# Designing a nanobody against a DUF1904 domain-containing protein

The target was a DUF1904 domain-containing protein from Rhodobacterales: MYGKILNLKFSNMEEAQLAASFFSENIGLKIAEFKIIGFNVFIGQKGDLNVSIKFENVPAIKNFETKYPEIIKGLRKSLVFKETVFLGVCAYTFEKEAAVTEN

The starting nanobody, numbered sequentially along its chain: QVQLQESGGGLVQPGGSLRLSCAASGLTSRTNVMSWYRQAPGKERELVATTYYGATAVQYADSVKGRFTISRDNAKNTVSLQMNSLKPEDTAVYYCNLLMLSDGKTYRYWGQGTQVTVSS

In silico complex, binder last:
């Protein structure tokens, strides 16, 4: 299991909320297309955003890496932010069953 | 040109239910957040519930968790708030809110509000 973690810094909470909507639309609605096995968007209190993306194998993350530049370029056309990227292997994982409201 | 149309407010007895609806028109971007706020007499406006375009999860104020359900129909740009087990403390004007990013600018829109009164 492999992970890509984005840490984004925006000027304010409104921009972070808009970015959360952007990632939900452009990644969250395409989980099957990207073969993603875990996806979380966390909004921090000071305009920070953490996006956690989990992949089963190397082919899945490599394919995603070919698409990611175009996705993030779309956000950069609209918002100014600092991005820090982490790539790694998942050494430990636990997910408690969660209720998800779908509409 | 953006317009928010709210409906579904009214008078209800404690323990009753209401469903609020807000239809947004004139949207120029899918990068947006729709929320419900409420304001009781003499109090500050407070966030009740938030949903994001494309999101599978939603956020609620602690005071309404387990009783209220927000849902969004992205095809109609409509957000709904199902309010169950209503209490007198839920009495307020409820406002639909849209936060939208378009052309590198952020825009915030408010509906006119709909009154919810919970009384015996």
């Amino acid at each position: 299991m492999y992970g890509k973690i984005l840490n984004l810094k925006f000027s304010n909470m409104e921009e972070a909320q808009l970015a959360a909507s952007f990632f939900s639309e452009n990644i969250g609605l395409k989980i099957a297309e990207f073969k993603i096995i875990g996806f979380n968007v966390f909004i921090g209190q000071k305009g920070d955003l953490n996006v956690s993306i989990k992949f089963e194998n190397v082919p899945a993350i490599k394919n995603f890496e070919t698409k990611y530049p175009e996705i993030i370029k779309g956000l950069r056309k609209s918002l100014v932010f600092k991005e820090t990227v982490f790539l790694g292997v998942c050494a430990y994982t636990f997910e408690k069953e969660a209720a998800v409201t779908e509409n | 040109q953006v317009q928010l149309q709210e409906s579904g407010g009214g008078l209800v007895q404690p323990g009753g239910s209401l469903r609020l609806s807000c239809a947004a028109s004139g949207l120029t971007s899918r990068t947006n957040v729709m929320s419900w706020y409420r304001q009781a007499p003499g109090k500050e406006r407070e966030l009740v519930a938030t949903t994001y375009y494309g999101a599978t999860a939603v956020q609620y104020a602690d005071s309404v968790k387990g009783r209220f359900t927000i849902s969004r129909d992205n095809a109609k740009n409509t957000v709904s708030l199902q309010m169950n087990s209503l209490k007198p403390e839920d009495t307020a004007v409820y406002y639909c809110n849209l936060l939208m990013l378009s052309d590198g600018k952020t825009y915030r829109y408010w509906g006119q509000g709909t009154q919810v009164t919970v009384s015996s």

All structures and binding effects came from computational prediction, not measurement.

Step 1. N32D, in the binder's CDR1, was predicted to weaken binding relative to the starting design, which remained the template (the best design so far). Both residues made a backbone hydrogen bond to S21 on a target helix, so the contacts did not explain the loss. The new negative charge may have been unwelcome on a helix that also carried E25.

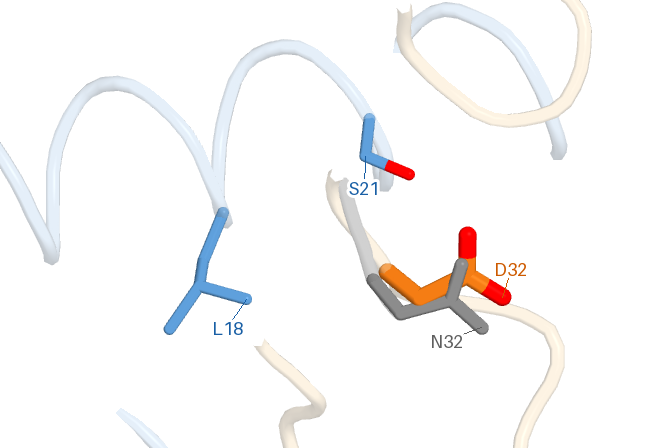
N32D near target L18 and S21, with the old side chain gray, the new one orange and target residues blue. Dashes in these pictures mark polar contacts in a single prediction; the text goes by what most predictions agree on, which may be fewer bonds.

Step 2. With T31L in CDR1 and L99V in CDR3, engagement of the target was expected to be severely impaired. In the template, T31 rested against target F22, and L99 against target E14 and L18. The variant could not be placed reliably on the target, so neither its contacts nor the responsible change could be identified.

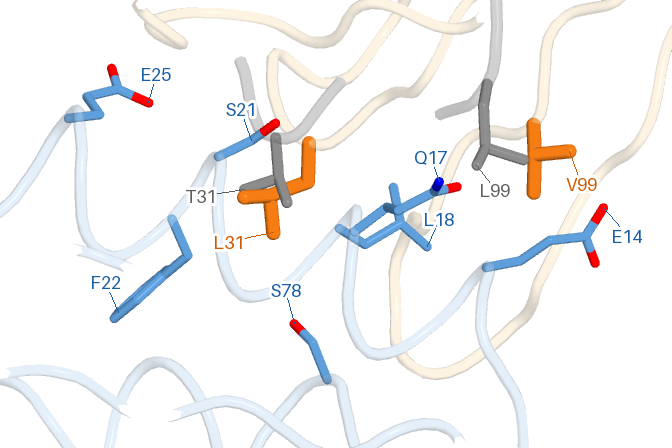
T31L and L99V with target E14, L18 and F22.

Step 3. For A55I in CDR2 combined with L99E, we expected much weaker binding than the template's. A55 had only grazed target S24, and again no trustworthy complex emerged. A plausible cause was the glutamate, which put a negative charge where leucine had met the target's acidic E14 and nonpolar L18, although the pair did not isolate it.

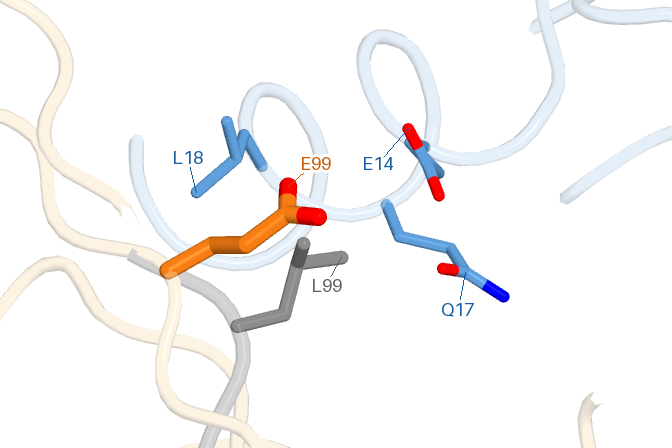
L99E with target E14, Q17 and L18.

Step 4. The predicted outcome for Y52I in CDR2 was a large gain, and this variant became the template. Tyrosine had touched target Q17, A20 and S21 on the helix, plus I43 on a strand. Isoleucine kept only the helix contacts, but binder R30 and Y53 gained backbone hydrogen bonds to S21, and binder T31 also settled against it. The smaller side chain probably let both loops sit closer to the helix.

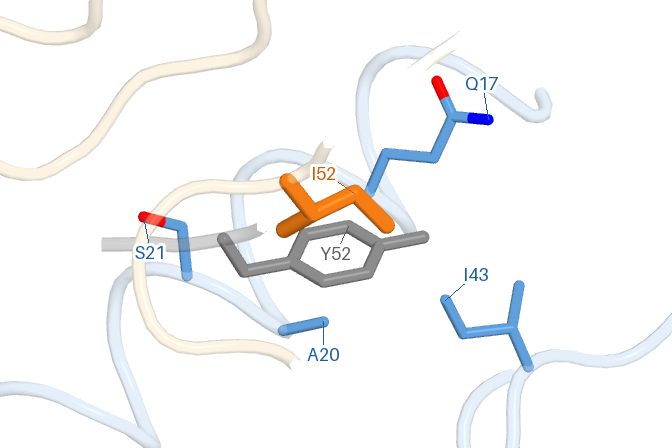
Y52I with target Q17, A20, S21 and I43.

Step 5. Once T31V and L101I were introduced, binding was expected to increase, and both were carried into the template. Valine, which has a methyl in place of threonine's hydroxyl, kept target S21 and F22 and added E25. In CDR3, I101 covered the same target L18, S78 and L79 as leucine, while binder K105 gained a backbone hydrogen bond to S78. Both side chains suited these largely nonpolar patches, but their contributions could not be separated.

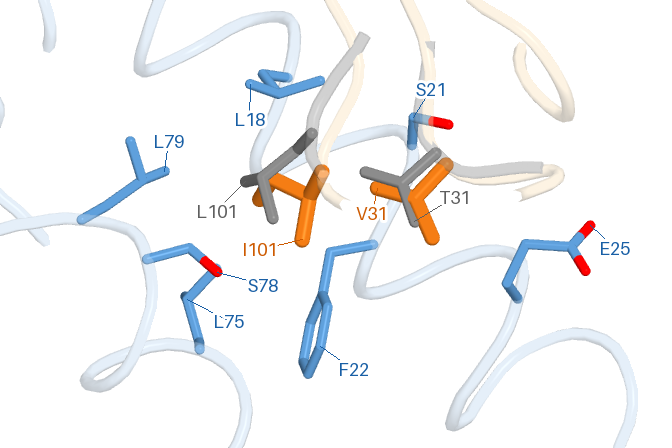
T31V and L101I with target L18, S21, F22, E25, S78 and L79.

Step 6. L99T was predicted to leave binding about as it was, so the template stayed. Threonine kept leucine's packing on target E14 and L18 and added a hydrogen bond to E14. Meanwhile the binder's framework residue Y37 lost its bond to E14, and K105 lost its bond to target S78. The gain and losses may have cancelled.

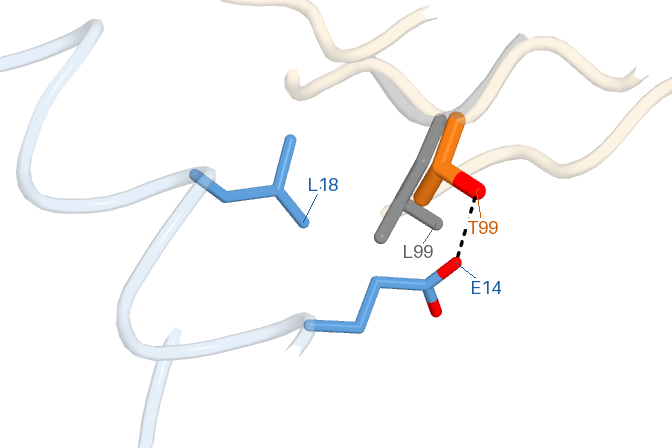
L99T with target E14 and L18.

Step 7. When the binder took on T50Q in CDR2, its modelled engagement was impaired. Threonine had hardly reached target Q17, whereas glutamine hydrogen-bonded to it. However, binder Q59 lost its own bond to Q17, Y37 lost its bond to target E14, and V31 left target E25. The longer side chain seemed to displace an existing partner and disturb the fit.

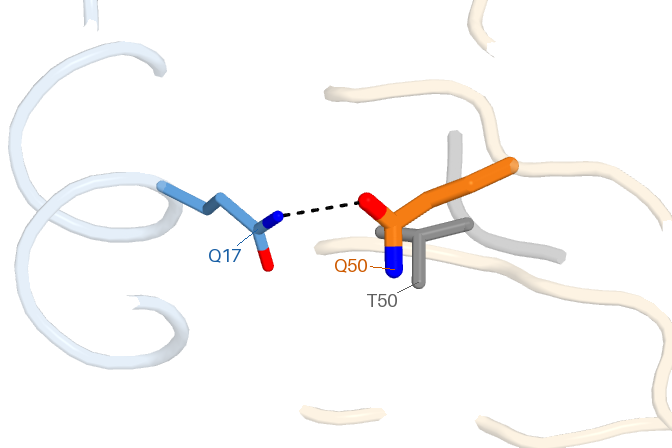
T50Q with target Q17.

Step 8. For I52T together with N97V in CDR3, predicted binding was far weaker than the template's. Position 97 only brushed target E14 in either form. T52 kept target Q17 but lost A20 and S21, and binder Y53 and G54 lost their backbone bonds to target S21 and S24. New contacts near E14 and Q17 did not compensate. Threonine was probably too small or polar to seat CDR2, though N97V may have contributed.

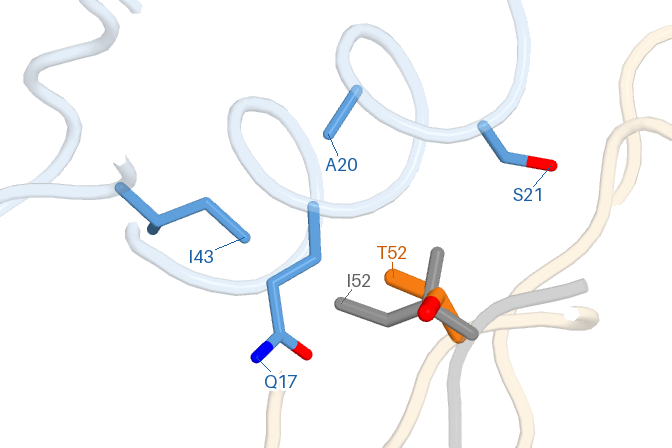
I52T with target Q17, A20, S21 and I43.

Step 9. The computed outcome for T50N was a wash, and the template kept threonine. Asparagine, one methylene shorter than glutamine, formed a hydrogen bond to target Q17 without the losses of step 7. An extra polar bond may bring little when both partners must give up water to make it.

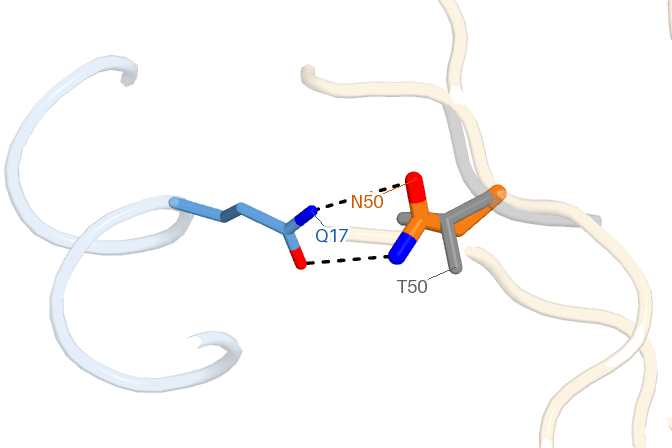
T50N with target Q17.

Step 10. With I101Y, binding was expected to decrease. The ring kept target L18 and S78, gave up L79, reached F22, G74 and L75, and hydrogen-bonded to the L75 backbone. Binder T106 gained a backbone bond to S78, but G104 lost one, and CDR2 lost its contacts with target A20 and S24. The bulkier residue apparently bought local contacts at the expense of the overall fit.

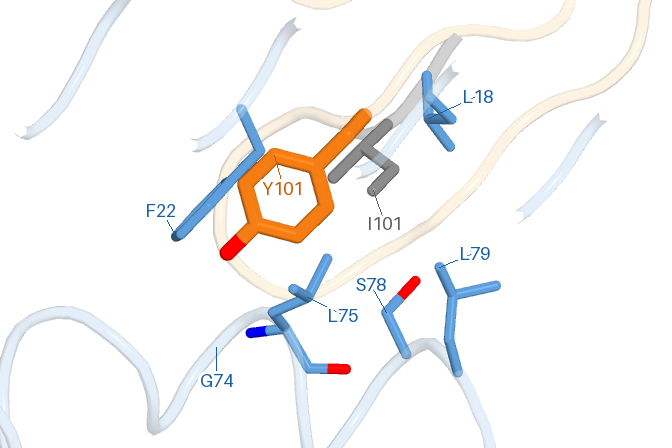
I101Y with target L18, F22, G74, L75, S78 and L79.

Step 11. R30M in CDR1, paired with G104R in CDR3, weakened predicted binding. Methionine kept the backbone bond to target S21 and the packing on E25, but could not form arginine's salt bridge with E25. R104 lay against target K77, a like charge, and binder positions 104 and 105 both lost their backbone bonds to S78. Either change could have accounted for the loss.

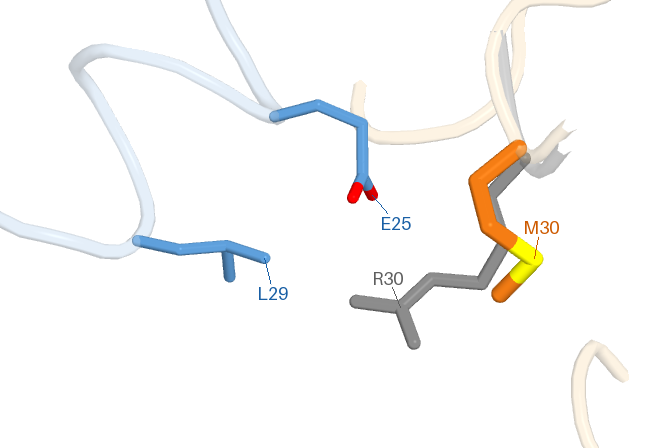
R30M with target E25 and L29.

Step 12. When the binder took on R30Y and I101F, its engagement was predicted to suffer badly. Y30 still touched target E25 but lost the salt bridge and the backbone bond to S21. F101 traded target L79 for F22, G74 and L75, much as tyrosine had. Binder T106 gained contacts with target L18 and S78, while G104 and K105 lost their bonds to S78. Two suspected liabilities coincided here: an uncharged residue at 30 and a ring at 101.

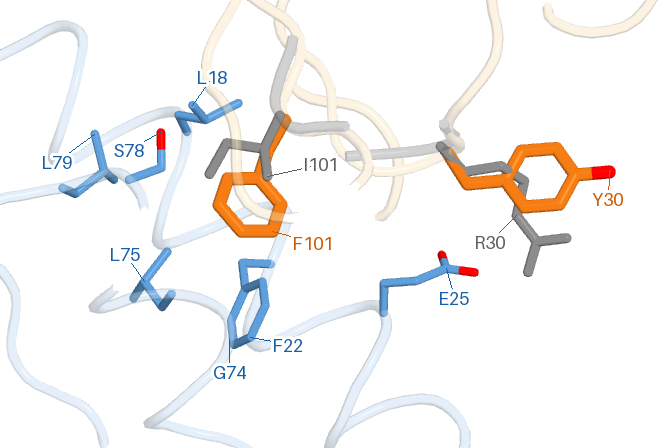
R30Y and I101F with target L18, F22, E25, L75, S78 and L79.

Step 13. For V31S with I52Y, we expected binding to be far weaker than the template's. Serine kept target F22 and hydrogen-bonded to E25, but no longer packed on S21. Y52 regained target I43 and lost Q17. Binder R30 and Y53 picked up target L29, while the R30 salt bridge and the backbone bonds of Y53 and G54 disappeared. This agreed with step 4, suggesting that tyrosine held CDR2 off the helix, though serine may have shared the blame.

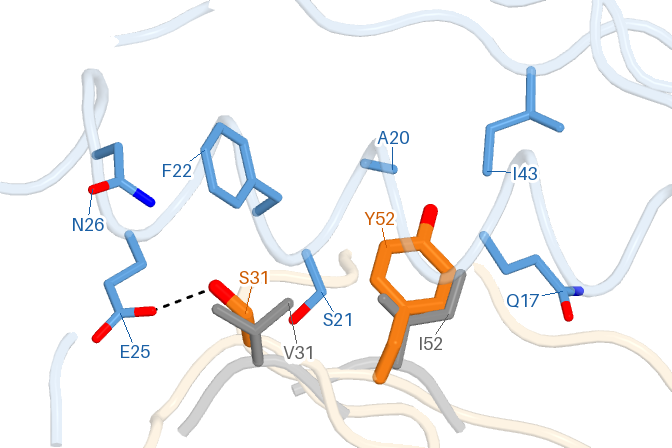
V31S and I52Y with target Q17, A20, S21, F22, E25 and I43.

Step 14. The predicted result of N97I with L99F was no clear difference, and neither was kept. Position 97 went from a marginal contact with target E14 to no consistent contact. F99 retained target E14 and L18 and added E15, while binder T106 came to rest on target S78 and L79. These extra contacts brought no evident benefit.

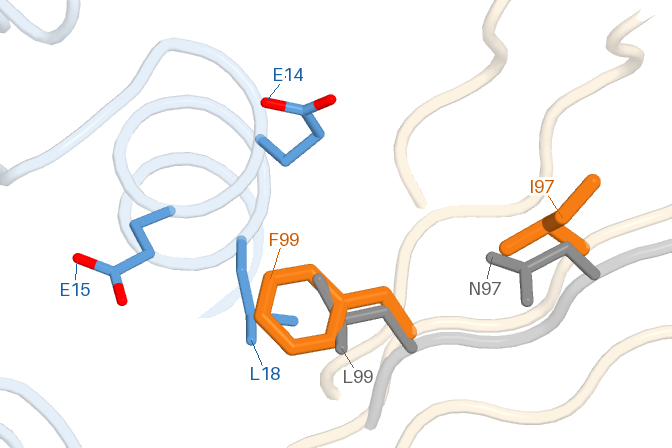
N97I and L99F with target E14, E15 and L18.

Step 15. With L99W, binding was expected to stay level with the template, which was retained. Like phenylalanine, tryptophan added target E15 to E14 and L18, and binder T106 packed on target S78. Since threonine and tryptophan both matched leucine, size seemed to matter little at this position.

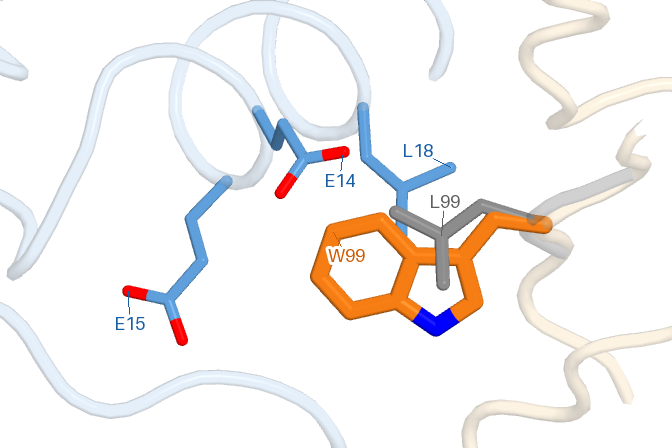
L99W with target E14, E15 and L18.

Step 16. T50H, together with T106L in CDR3, was predicted to weaken binding. Histidine packed on target Q17 and hydrogen-bonded to it, where threonine had scarcely touched. L106 met target L18 but lacked the hydroxyl that had bonded to the S78 backbone. That lost bond, or bulk at 50 as suspected in step 7, could have explained the decline.

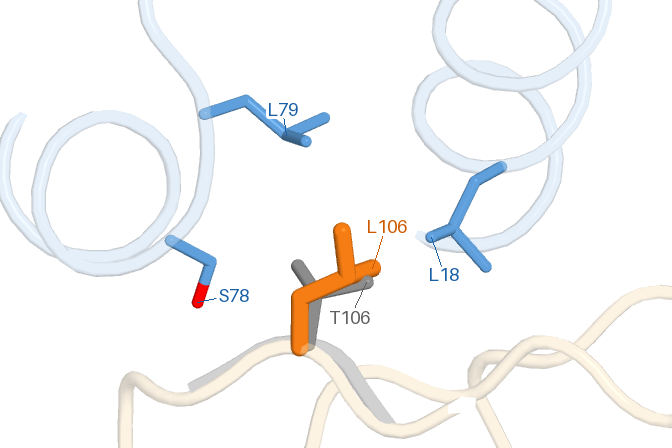
T106L with target L18, S78 and L79.

Step 17. With V31P and Y53G in the binder, engagement was expected to be impaired. Proline held none of valine's contacts with target S21, F22 and E25. G53 kept the backbone bond to S21 but had no ring to lay on E25. Binder R30 also stopped packing on E25, and Y37 and G54 lost their hydrogen bonds. Together the changes probably left too little cover around E25.

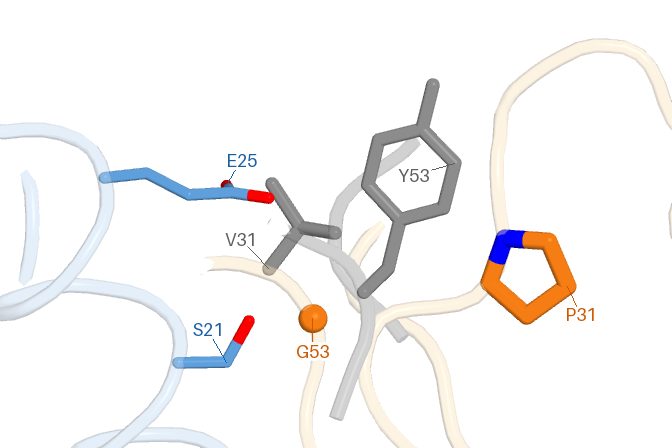
V31P and Y53G with target S21 and E25, the old binder laid onto the new pose.

Step 18. For A55I with T56P, both in CDR2, predicted binding was stronger than the template's, and both were kept. Neither position had held a steady contact. I55 now packed on target A20, a small nonpolar partner it took over from binder I52. P56 still made no lasting contact but may have stiffened the loop. The credit could not be divided, although the result pointed further toward L99E as the problem in step 3.

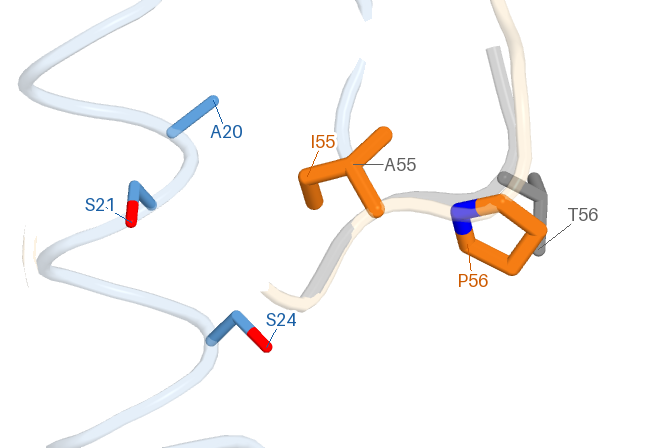
A55I and T56P with target A20, S21 and S24.

The best design overall carried T31V, Y52I, A55I, T56P and L101I. It had a confidently modelled interface and was predicted to bind far better than the start: QVQLQESGGGLVQPGGSLRLSCAASGLTSRVNVMSWYRQAPGKERELVATTIYGIPAVQYADSVKGRFTISRDNAKNTVSLQMNSLKPEDTAVYYCNLLMISDGKTYRYWGQGTQVTVSS

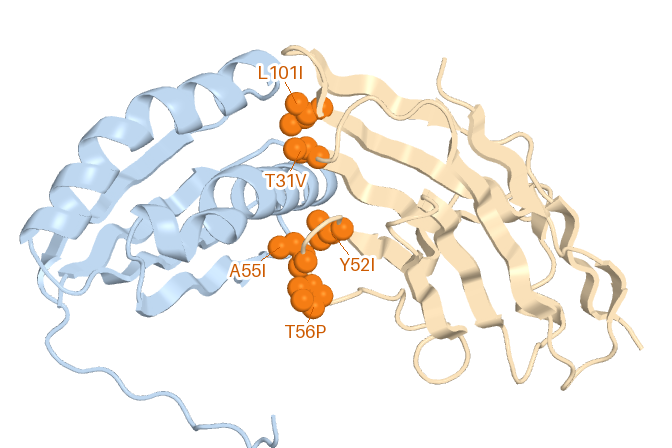
The final complex, with the target pale blue, the binder pale orange and side chains that differ from the start as orange spheres.

The predictions favored a close fit along the target helix from E14 to E25, with compact nonpolar side chains on the binder. The clearest case was I52 against target Q17 and S21. The favored design also placed V31 on target S21, F22 and E25, I55 on A20, and I101 on L18, S78 and L79. Around these, binder R30 and R108 formed salt bridges with target E25 and E14, and Y53 covered E25. Hydrogen bonds tied binder N32, Y53 and G54 to target S21 and S24, Y37 to E14, Q59 to Q17, and residues 104 to 106 to S78.

Binder position 99 tolerated leucine, threonine or an aromatic ring, and position 50 did best with threonine or asparagine. The predictions disfavored rings at 52 and 101, glutamine at 50 and aspartate at 32. On the weaker evidence of paired changes, they also argued against valine or glutamate at 99, threonine at 52, leucine, serine or proline at 31, and replacing R30, Y53, G104 or T106. Added contacts were generally not worth disturbing the backbone bonds to the target's three serines, S21, S24 and S78.